Nanobody substitutions against a Pseudoteredinibacter ABM domain-containing protein

The target, an ABM domain-containing protein from Pseudoteredinibacter: MQNSVIELVTFRCKDGVSQDAMTKTANAMEAFLHSQNGFIYRSLSRDEDDVWHDIIYWQTQEAAKQAGENFMRDAQCQDMMAHIDPKSVRMRHMQACSEIISCES

The starting nanobody: QVQLVESGGGLVQAGGSLRLSCGASGTTFFIYRMGWYRQASGKQRELVASILYFGLIDYADSVKGRFTISRDNAKNTVYLQMNSLKPEDTAVYYCKATGSESPEEEEYWGQGTQVTVSS

In silico complex, binder last:
Amino acid sequence: MQNSVIELVTFRCKDGVSQDAMTKTANAMEAFLHSQNGFIYRSLSRDEDDVWHDIIYWQTQEAAKQAGENFMRDAQCQDMMAHIDPKSVRMRHMQACSEIISCES
Amino acid sequence: QVQLVESGGGLVQAGGSLRLSCGASGTTFFIYRMGWYRQASGKQRELVASILYFGLIDYADSVKGRFTISRDNAKNTVYLQMNSLKPEDTAVYYCKATGSESPEEEEYWGQGTQVTVSS
């Protein structure tokens, strides 16, 4: 398996959490994510139904698993988690079958 | 298939502590929402606490501040630390694993462990 493992987490925020508050805490995770072995790319988006999509590319499933362990203990990650309605969370991991990226990095 | 085995129940005096463990076997433990439920005699089974692999936790109001859920994904084990126990906490405690994807068909239960809190 040479391609990325994709972690997709979807969720709704708790009542009263603004887009700016969620975005701010998500951006604050930058240093945490860069410190994780196997981290490739992350985007956080919100659809028209107010469902947030946190999409993270990892080199391996083992990298995603280890990052999840570290995520539990990181203060910046905990700030983001505090905005999330825990009952709304759905998660899956997918082995990428085709990846095409820009050469501009 | 996930198999769940609880341990750590027993008899304890009010104000005491117990630590429950739930060992899981199966394919991919870390993707499951793990939780503890309890059922007192004559009552419906109720959520006590749940935890996702990245540490997002939900507690029942009746146990907040007294109980702590945690997971060790390397050992495929979920723990419930129960402090300041009350007679009202007397119940059979069940471990549950729930799939995190849309289909809510994937859930597994342990056999339960009795916790009895004497006054």

The site combines a target strand around Met91, helical residues including Gly68, Phe71 and Met81, and the stretch from Ile84 to Val89. The binder's CDR2 covers this largely hydrophobic surface with Leu52, Tyr53, Phe54 and Leu56. Its CDR1 reaches target Gln61 and Lys65 through Phe30, while CDR3 meets the strand.

All structures and binding changes here are computed from predicted interfaces rather than measured. Numbering is sequential along each chain and follows no antibody scheme. Each candidate carries substitutions in the best binder so far, the template.

1. Modeling suggests that, with asparagine in place of Tyr53, the binder loses affinity. This CDR2 tyrosine lies against target Gly68 and Met91 and hydrogen-bonds to target Glu7. Asparagine offers less reach and surface, which may matter in this template, but the candidate cannot be placed reliably enough to tell. The template stands.

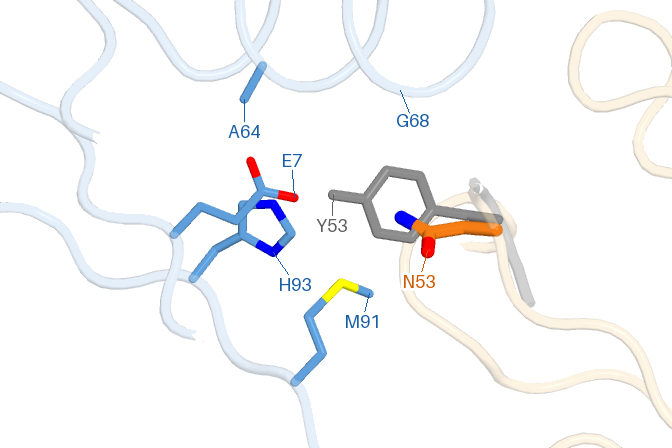
Asparagine in place of Tyr53, with the old side chain gray, the new one orange, and target residues including Glu7, Gly68 and Met91 blue. Only one of the repeated predictions is pictured each time, with dashes for its possible hydrogen bonds; the text goes by what most predictions agree on, which may be fewer bonds.

2. Arginine in place of Leu52, valine in place of Leu56 and proline in place of Glu104: a probable impairment of predicted binding. Both leucines touch target Val89, and Leu56 also covers target Met81, Ile84 and Pro86; Glu104, in CDR3, only grazes target Arg90. Adding charge and trimming a side chain could spoil that hydrophobic fit, but the pose is uncertain and the effects are inseparable. None is kept.

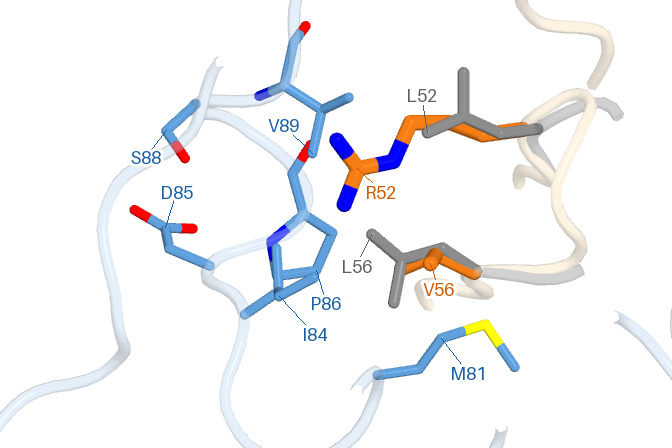
Valine in place of Leu56 and arginine in place of Leu52, overlaid on the template's pose near target Met81, Pro86 and Val89.

3. In silico, the affinity with aspartate in place of Ser100 is on par with the template's. This CDR3 position still rests against target Met91 but loses its main-chain hydrogen bond to it, apparently at little net cost. The template keeps serine.

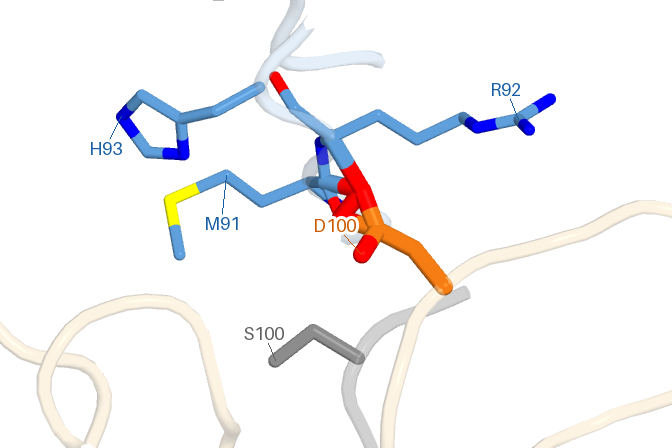
Aspartate in place of Ser100, beside target Met91, Arg92 and His93.

4. What phenylalanine in place of Leu52 does to predicted binding is improve it. The ring meets target Val89, as leucine does, but its neighbors adjust: binder Tyr32, Tyr53 and Phe54 gain contact with target Met91, Lys65 and Gly68, respectively. Binder Phe30 leaves target Gln61, and Ser100 stops packing against target Met91. The larger hydrophobe may seat CDR2 better. This candidate becomes the template.

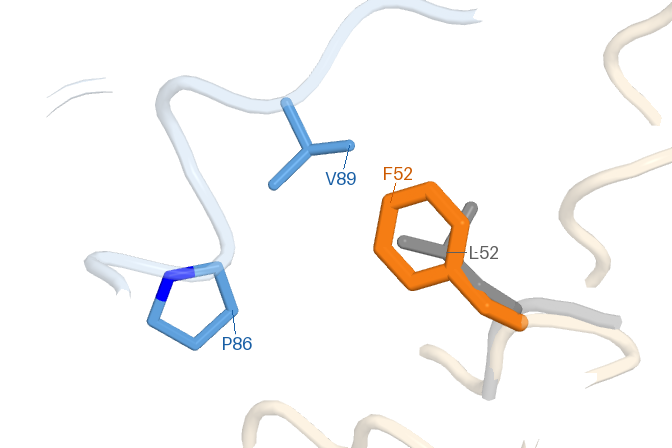
Phenylalanine in place of Leu52, beside target Pro86 and Val89.

5. With serine in place of Tyr53, modeling suggests a loss of affinity. The ring's packing against target Lys65, Gly68 and Met91 gives way to glancing contacts. Binder Ile31 gains target His93, but Tyr32 loses target Met91, Phe54 loses target Gly68, and Glu105 loses its salt bridge to target Arg90. Removing the ring on its own seems to loosen the wider interface, and tyrosine stays.

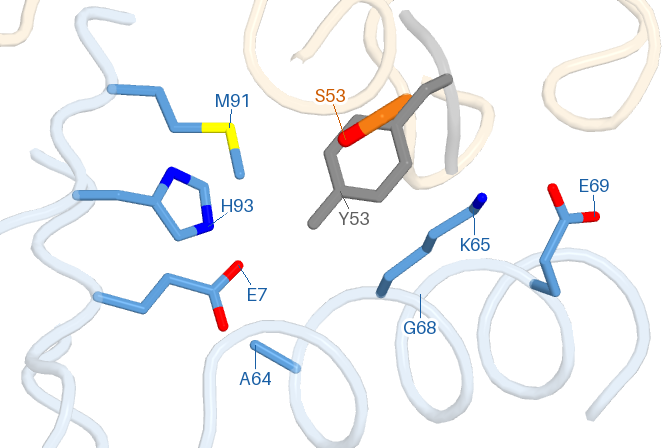
Serine in place of Tyr53, near target Lys65, Gly68 and Met91.

6. Isoleucine in place of Phe30, glutamine in place of Leu56 and threonine in place of Ser100: probably a severe impairment, by the model's estimate. The binder shifts, position 30 trading target Lys65 and His93 for Met91, and Phe52 moving from target Val89 to Pro86. Gln56 keeps target Pro86 but loses Met81, plausibly a poor partner for an amide. Thr100 hydrogen-bonds to the backbone of target Met91, yet the set as a whole fares badly and is dropped.

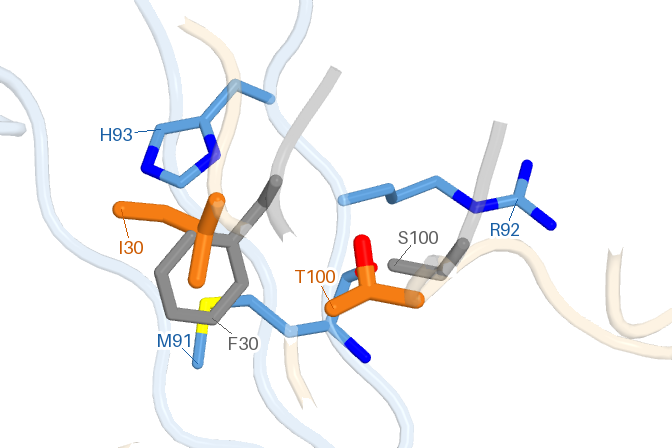
Threonine in place of Ser100 and isoleucine in place of Phe30 near target Met91, Arg92 and His93, with the old binder overlaid on the new pose.

7. With threonine in place of Phe54, arginine in place of Ile57 and tryptophan in place of Pro103, affinity in silico falls far below the template's. Phe54 sits among target Gly68, Phe71, Met81 and Met91, of which threonine reaches only Phe71 and Met81. Position 57 remains peripheral, while Trp103 in CDR3 adds contact with target Met94. The missing phenyl ring is the likeliest cause, though it is not tested alone. The template is unchanged.

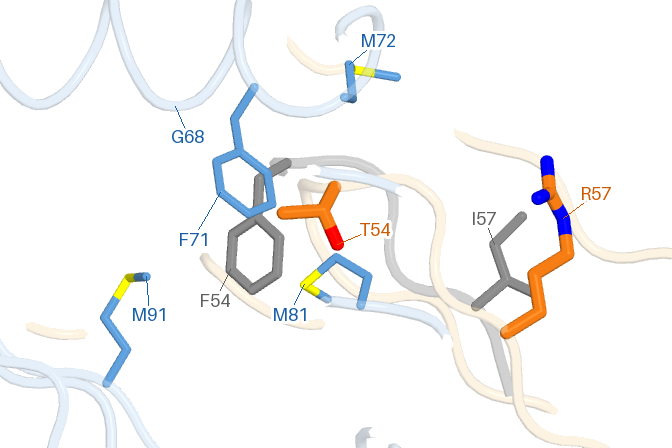
Threonine in place of Phe54 and arginine in place of Ile57, with target Phe71, Met81 and Met91.

8. What arginine in place of Tyr53 does to computed binding is reduce it sharply. Tyrosine lies against target Lys65, Gly68 and Met91, where a positive charge might be unwelcome beside the lysine. Without a dependable pose, that remains a guess. The candidate is set aside.

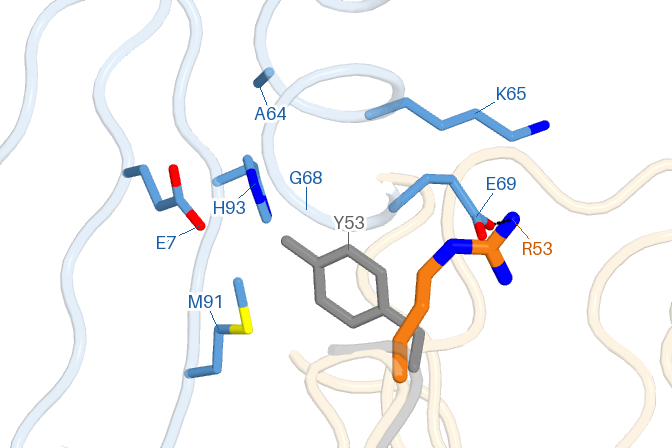
Arginine in place of Tyr53, near target Lys65, Gly68, Glu69 and Met91.

9. Modeling suggests that, with tyrosine in place of Phe54 and valine in place of Leu56, the binder loses a great deal of affinity. No trustworthy pose emerges. A hydroxyl could be hard to bury among target Phe71, Met81 and Met91, and valine may fall short of leucine's contacts with target Met81 and Pro86. Either could be responsible, and neither is retained.

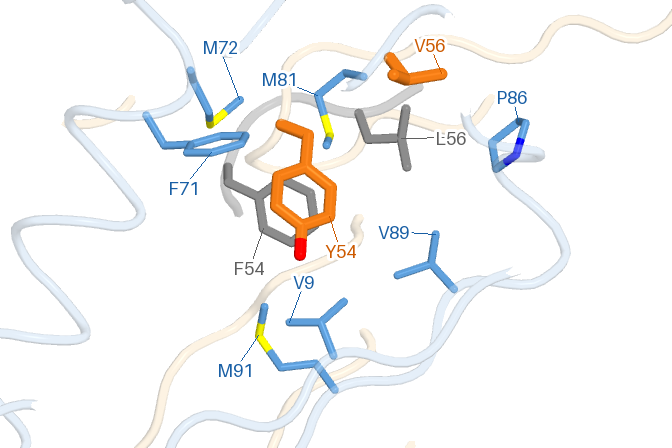
Tyrosine in place of Phe54 and valine in place of Leu56, near target Phe71, Met81, Pro86 and Met91.

10. Asparagine in place of Tyr53, tryptophan in place of Leu56 and leucine in place of Ile57: a probable impairment of modeled binding. Trp56 spreads across target Met81, Ile84, Pro86 and Val89, but Asn53 merely brushes target Met72, and Leu57 has no lasting contact. Binder Phe54 exchanges target Met81 for Met72, perhaps crowded by the indole. Broader coverage at one position does not carry the set, and the template stays.

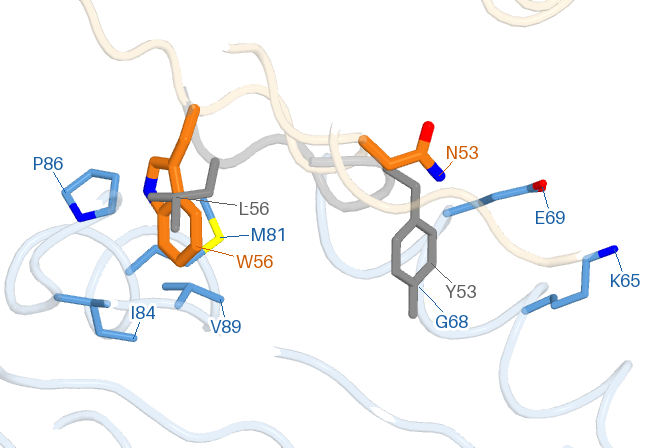
Tryptophan in place of Leu56 and asparagine in place of Tyr53, with target Gly68, Met81, Ile84 and Pro86.

11. With tryptophan in place of Phe52, phenylalanine in place of Tyr53 and arginine in place of Gly55, affinity in silico declines steeply. In the template, Phe52 meets target Val89, Tyr53 spans helix and strand, and Gly55 skims target Met72 and Met81. Added bulk might distort the CDR2 turn, but the new contacts are too uncertain to say. All are discarded.

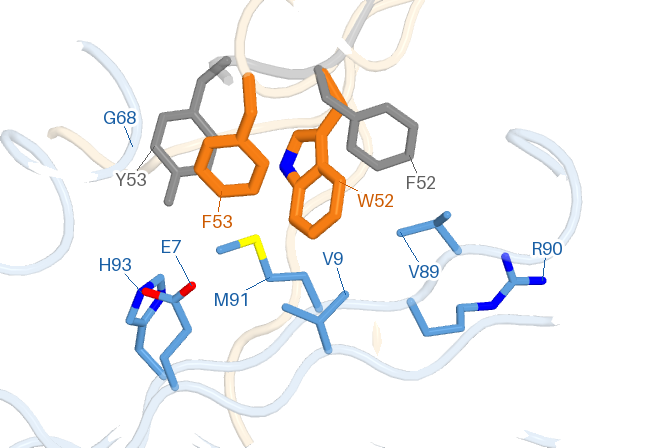
Phenylalanine in place of Tyr53 and tryptophan in place of Phe52, overlaid on the template's pose near target Gly68, Val89 and Met91.

12. What aspartate in place of Ser100 does on the present template is improve predicted binding. It keeps serine's contact with target Arg92 and adds hydrogen bonds to both the backbone and side chain of target His93, good work for a carboxylate. The same substitution is neutral in candidate 3, which differs only in having Leu52, so Phe52 may position the binder to use it. Asp100 joins the template.

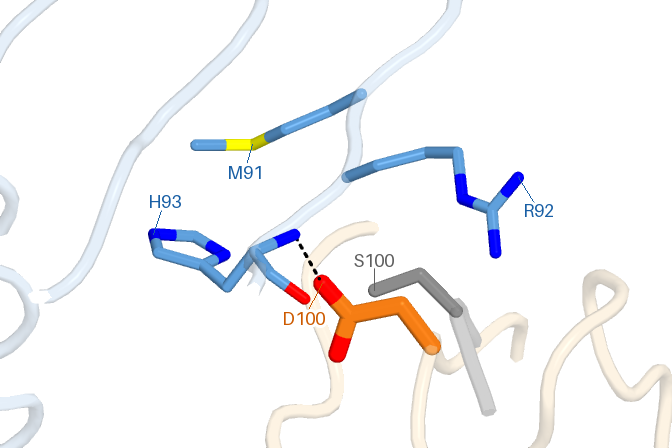
Aspartate in place of Ser100, with target Met91, Arg92 and His93.

13. Modeling suggests that, with aspartate in place of Glu101 and glutamine in place of Glu105, the binder gains affinity. Within CDR3, the salt bridge to target Arg90 passes from position 105 to the previously unengaged 101, which also pairs backbones with target Met91. Binder Tyr32 gains hydrogen bonds to target Gln61 and His93, while Asp100 loses its bond to that histidine's side chain and Pro103 its bond to target Arg92. Closer pairing with the strand may explain the gain. Both substitutions carry forward.

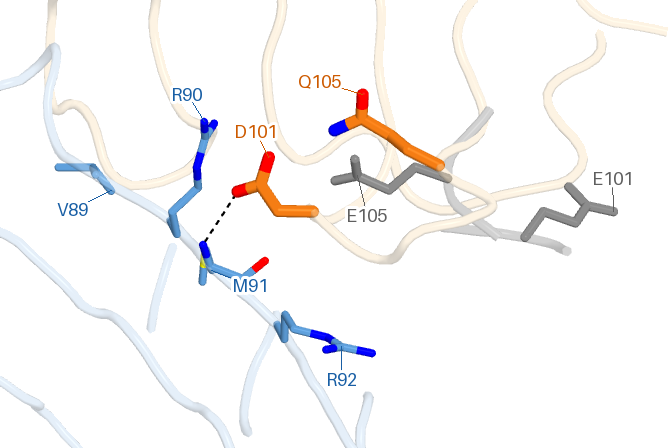
Aspartate in place of Glu101 and glutamine in place of Glu105 near target Arg90 and Met91, with the old binder overlaid on the new pose.

14. Isoleucine in place of Phe30, asparagine in place of Tyr53 and glycine in place of Ser102: a probable improvement in predicted binding. Ile30 keeps target Lys65 and adds Gln61, and binder Asp100 recovers its bond to the side chain of target His93. Gly102, like serine, only grazes target Arg92. Asn53 gives up the ring's packing for faint contacts, so the penalty seen in candidate 1 is apparently absent or outweighed here. No single substitution can be credited, and all enter the template.

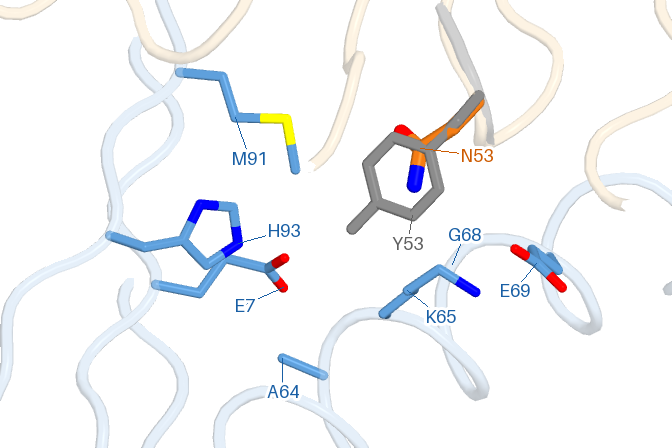
Asparagine in place of Tyr53, near target Lys65, Gly68, Glu69 and Met91.

15. With tyrosine in place of Gly55 and glutamine in place of Asp101, affinity in silico drops far below the template's. There may be no room for a ring where glycine passes target Met72 and Met81, and glutamine could disturb aspartate's hold on target Arg90 and Met91. No reliable placement is available to distinguish these ideas. The template stands.

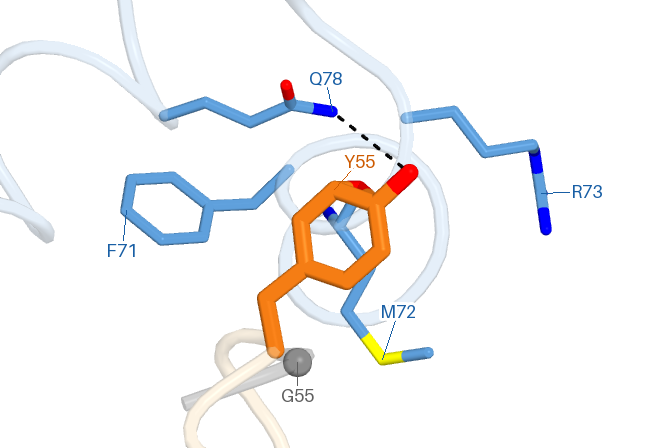
Tyrosine in place of Gly55, near target Phe71, Met72, Arg73 and Gln78.

16. What glycine in place of Phe29, isoleucine in place of Tyr32 and valine in place of Pro103 do to computed binding is improve it. In CDR1, Ile32 keeps target Met91 but gives up tyrosine's hydrogen bonds to target Gln61 and His93; positions 29 and 103 remain marginal. Binder Ile30 gains target His93, Leu56 gains target Ile84, and the Asp100 backbone bonds to target Gln61. Meanwhile Phe54 loses target Gly68, and Asp101 loses target Arg90 and its backbone pairing with Met91. This mixed exchange does not clearly explain the gain. The set is kept.

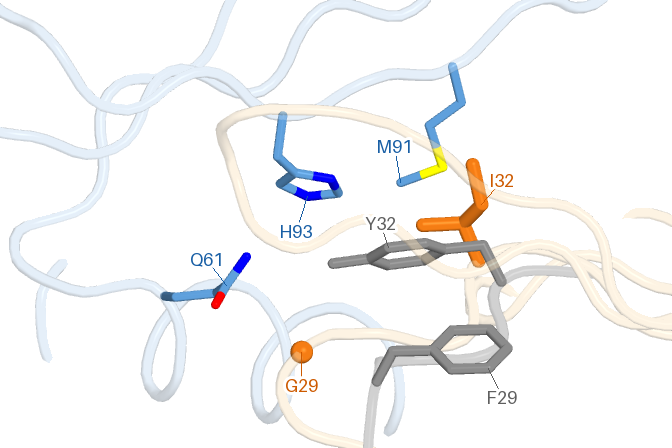
Isoleucine in place of Tyr32 and glycine in place of Phe29, near target Gln61, Met91 and His93.

Candidate 16 is the best overall, with a confidently modeled interface and far better predicted binding than the start. It carries Gly29, Ile30, Ile32, Phe52, Asn53, Asp100, Asp101, Gly102, Val103 and Gln105.

Its sequence: QVQLVESGGGLVQAGGSLRLSCGASGTTGIIIRMGWYRQASGKQRELVASIFNFGLIDYADSVKGRFTISRDNAKNTVYLQMNSLKPEDTAVYYCKATGDDGVEQEEYWGQGTQVTVSS

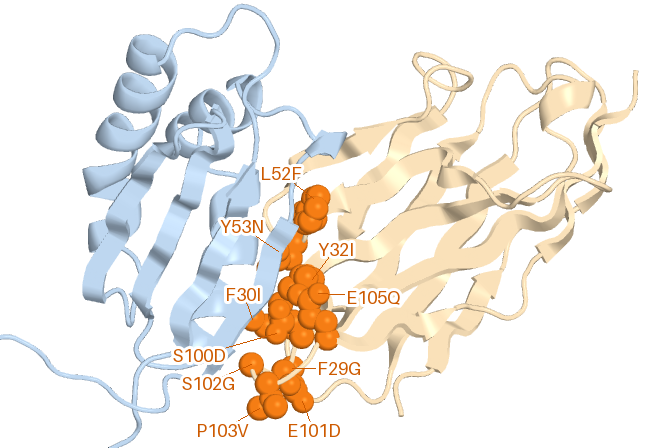
The whole final complex, with the target pale blue, the binder pale orange, and side chains that differ from the start as orange spheres.

The predictions favor a hydrophobic CDR2 at the center: Phe52 on target Val89 and Met91, Phe54 among target Phe71, Met81 and Met91, and Leu56 across target Met81, Ile84, Pro86 and Val89. Binder Asp58, never varied, borders this patch with a salt bridge to target Lys87. Aliphatic side chains serve in CDR1, with Ile30 against target Gln61, Lys65 and His93 and Ile32 against target Met91, though neither is tested alone.

Along the strand, they favor hydrogen bonding from CDR3. Asp100 bonding to target His93 is the clearest case, given Phe52. In the final model, the Asp100 and Asp101 backbones also bond to target Gln61, Gly102 pairs backbones with target Gln95, and Gln105 bonds to the backbone of target Met91.

They argue against small or polar replacements at binder positions 54 and 56, arginine or tryptophan at 52, and bulk at Gly55, although all that evidence comes from combined substitutions. Position 53 depends on context: every lone replacement of tyrosine lowers predicted affinity, arginine most of all, yet asparagine is accommodated alongside changes in CDR1 and CDR3.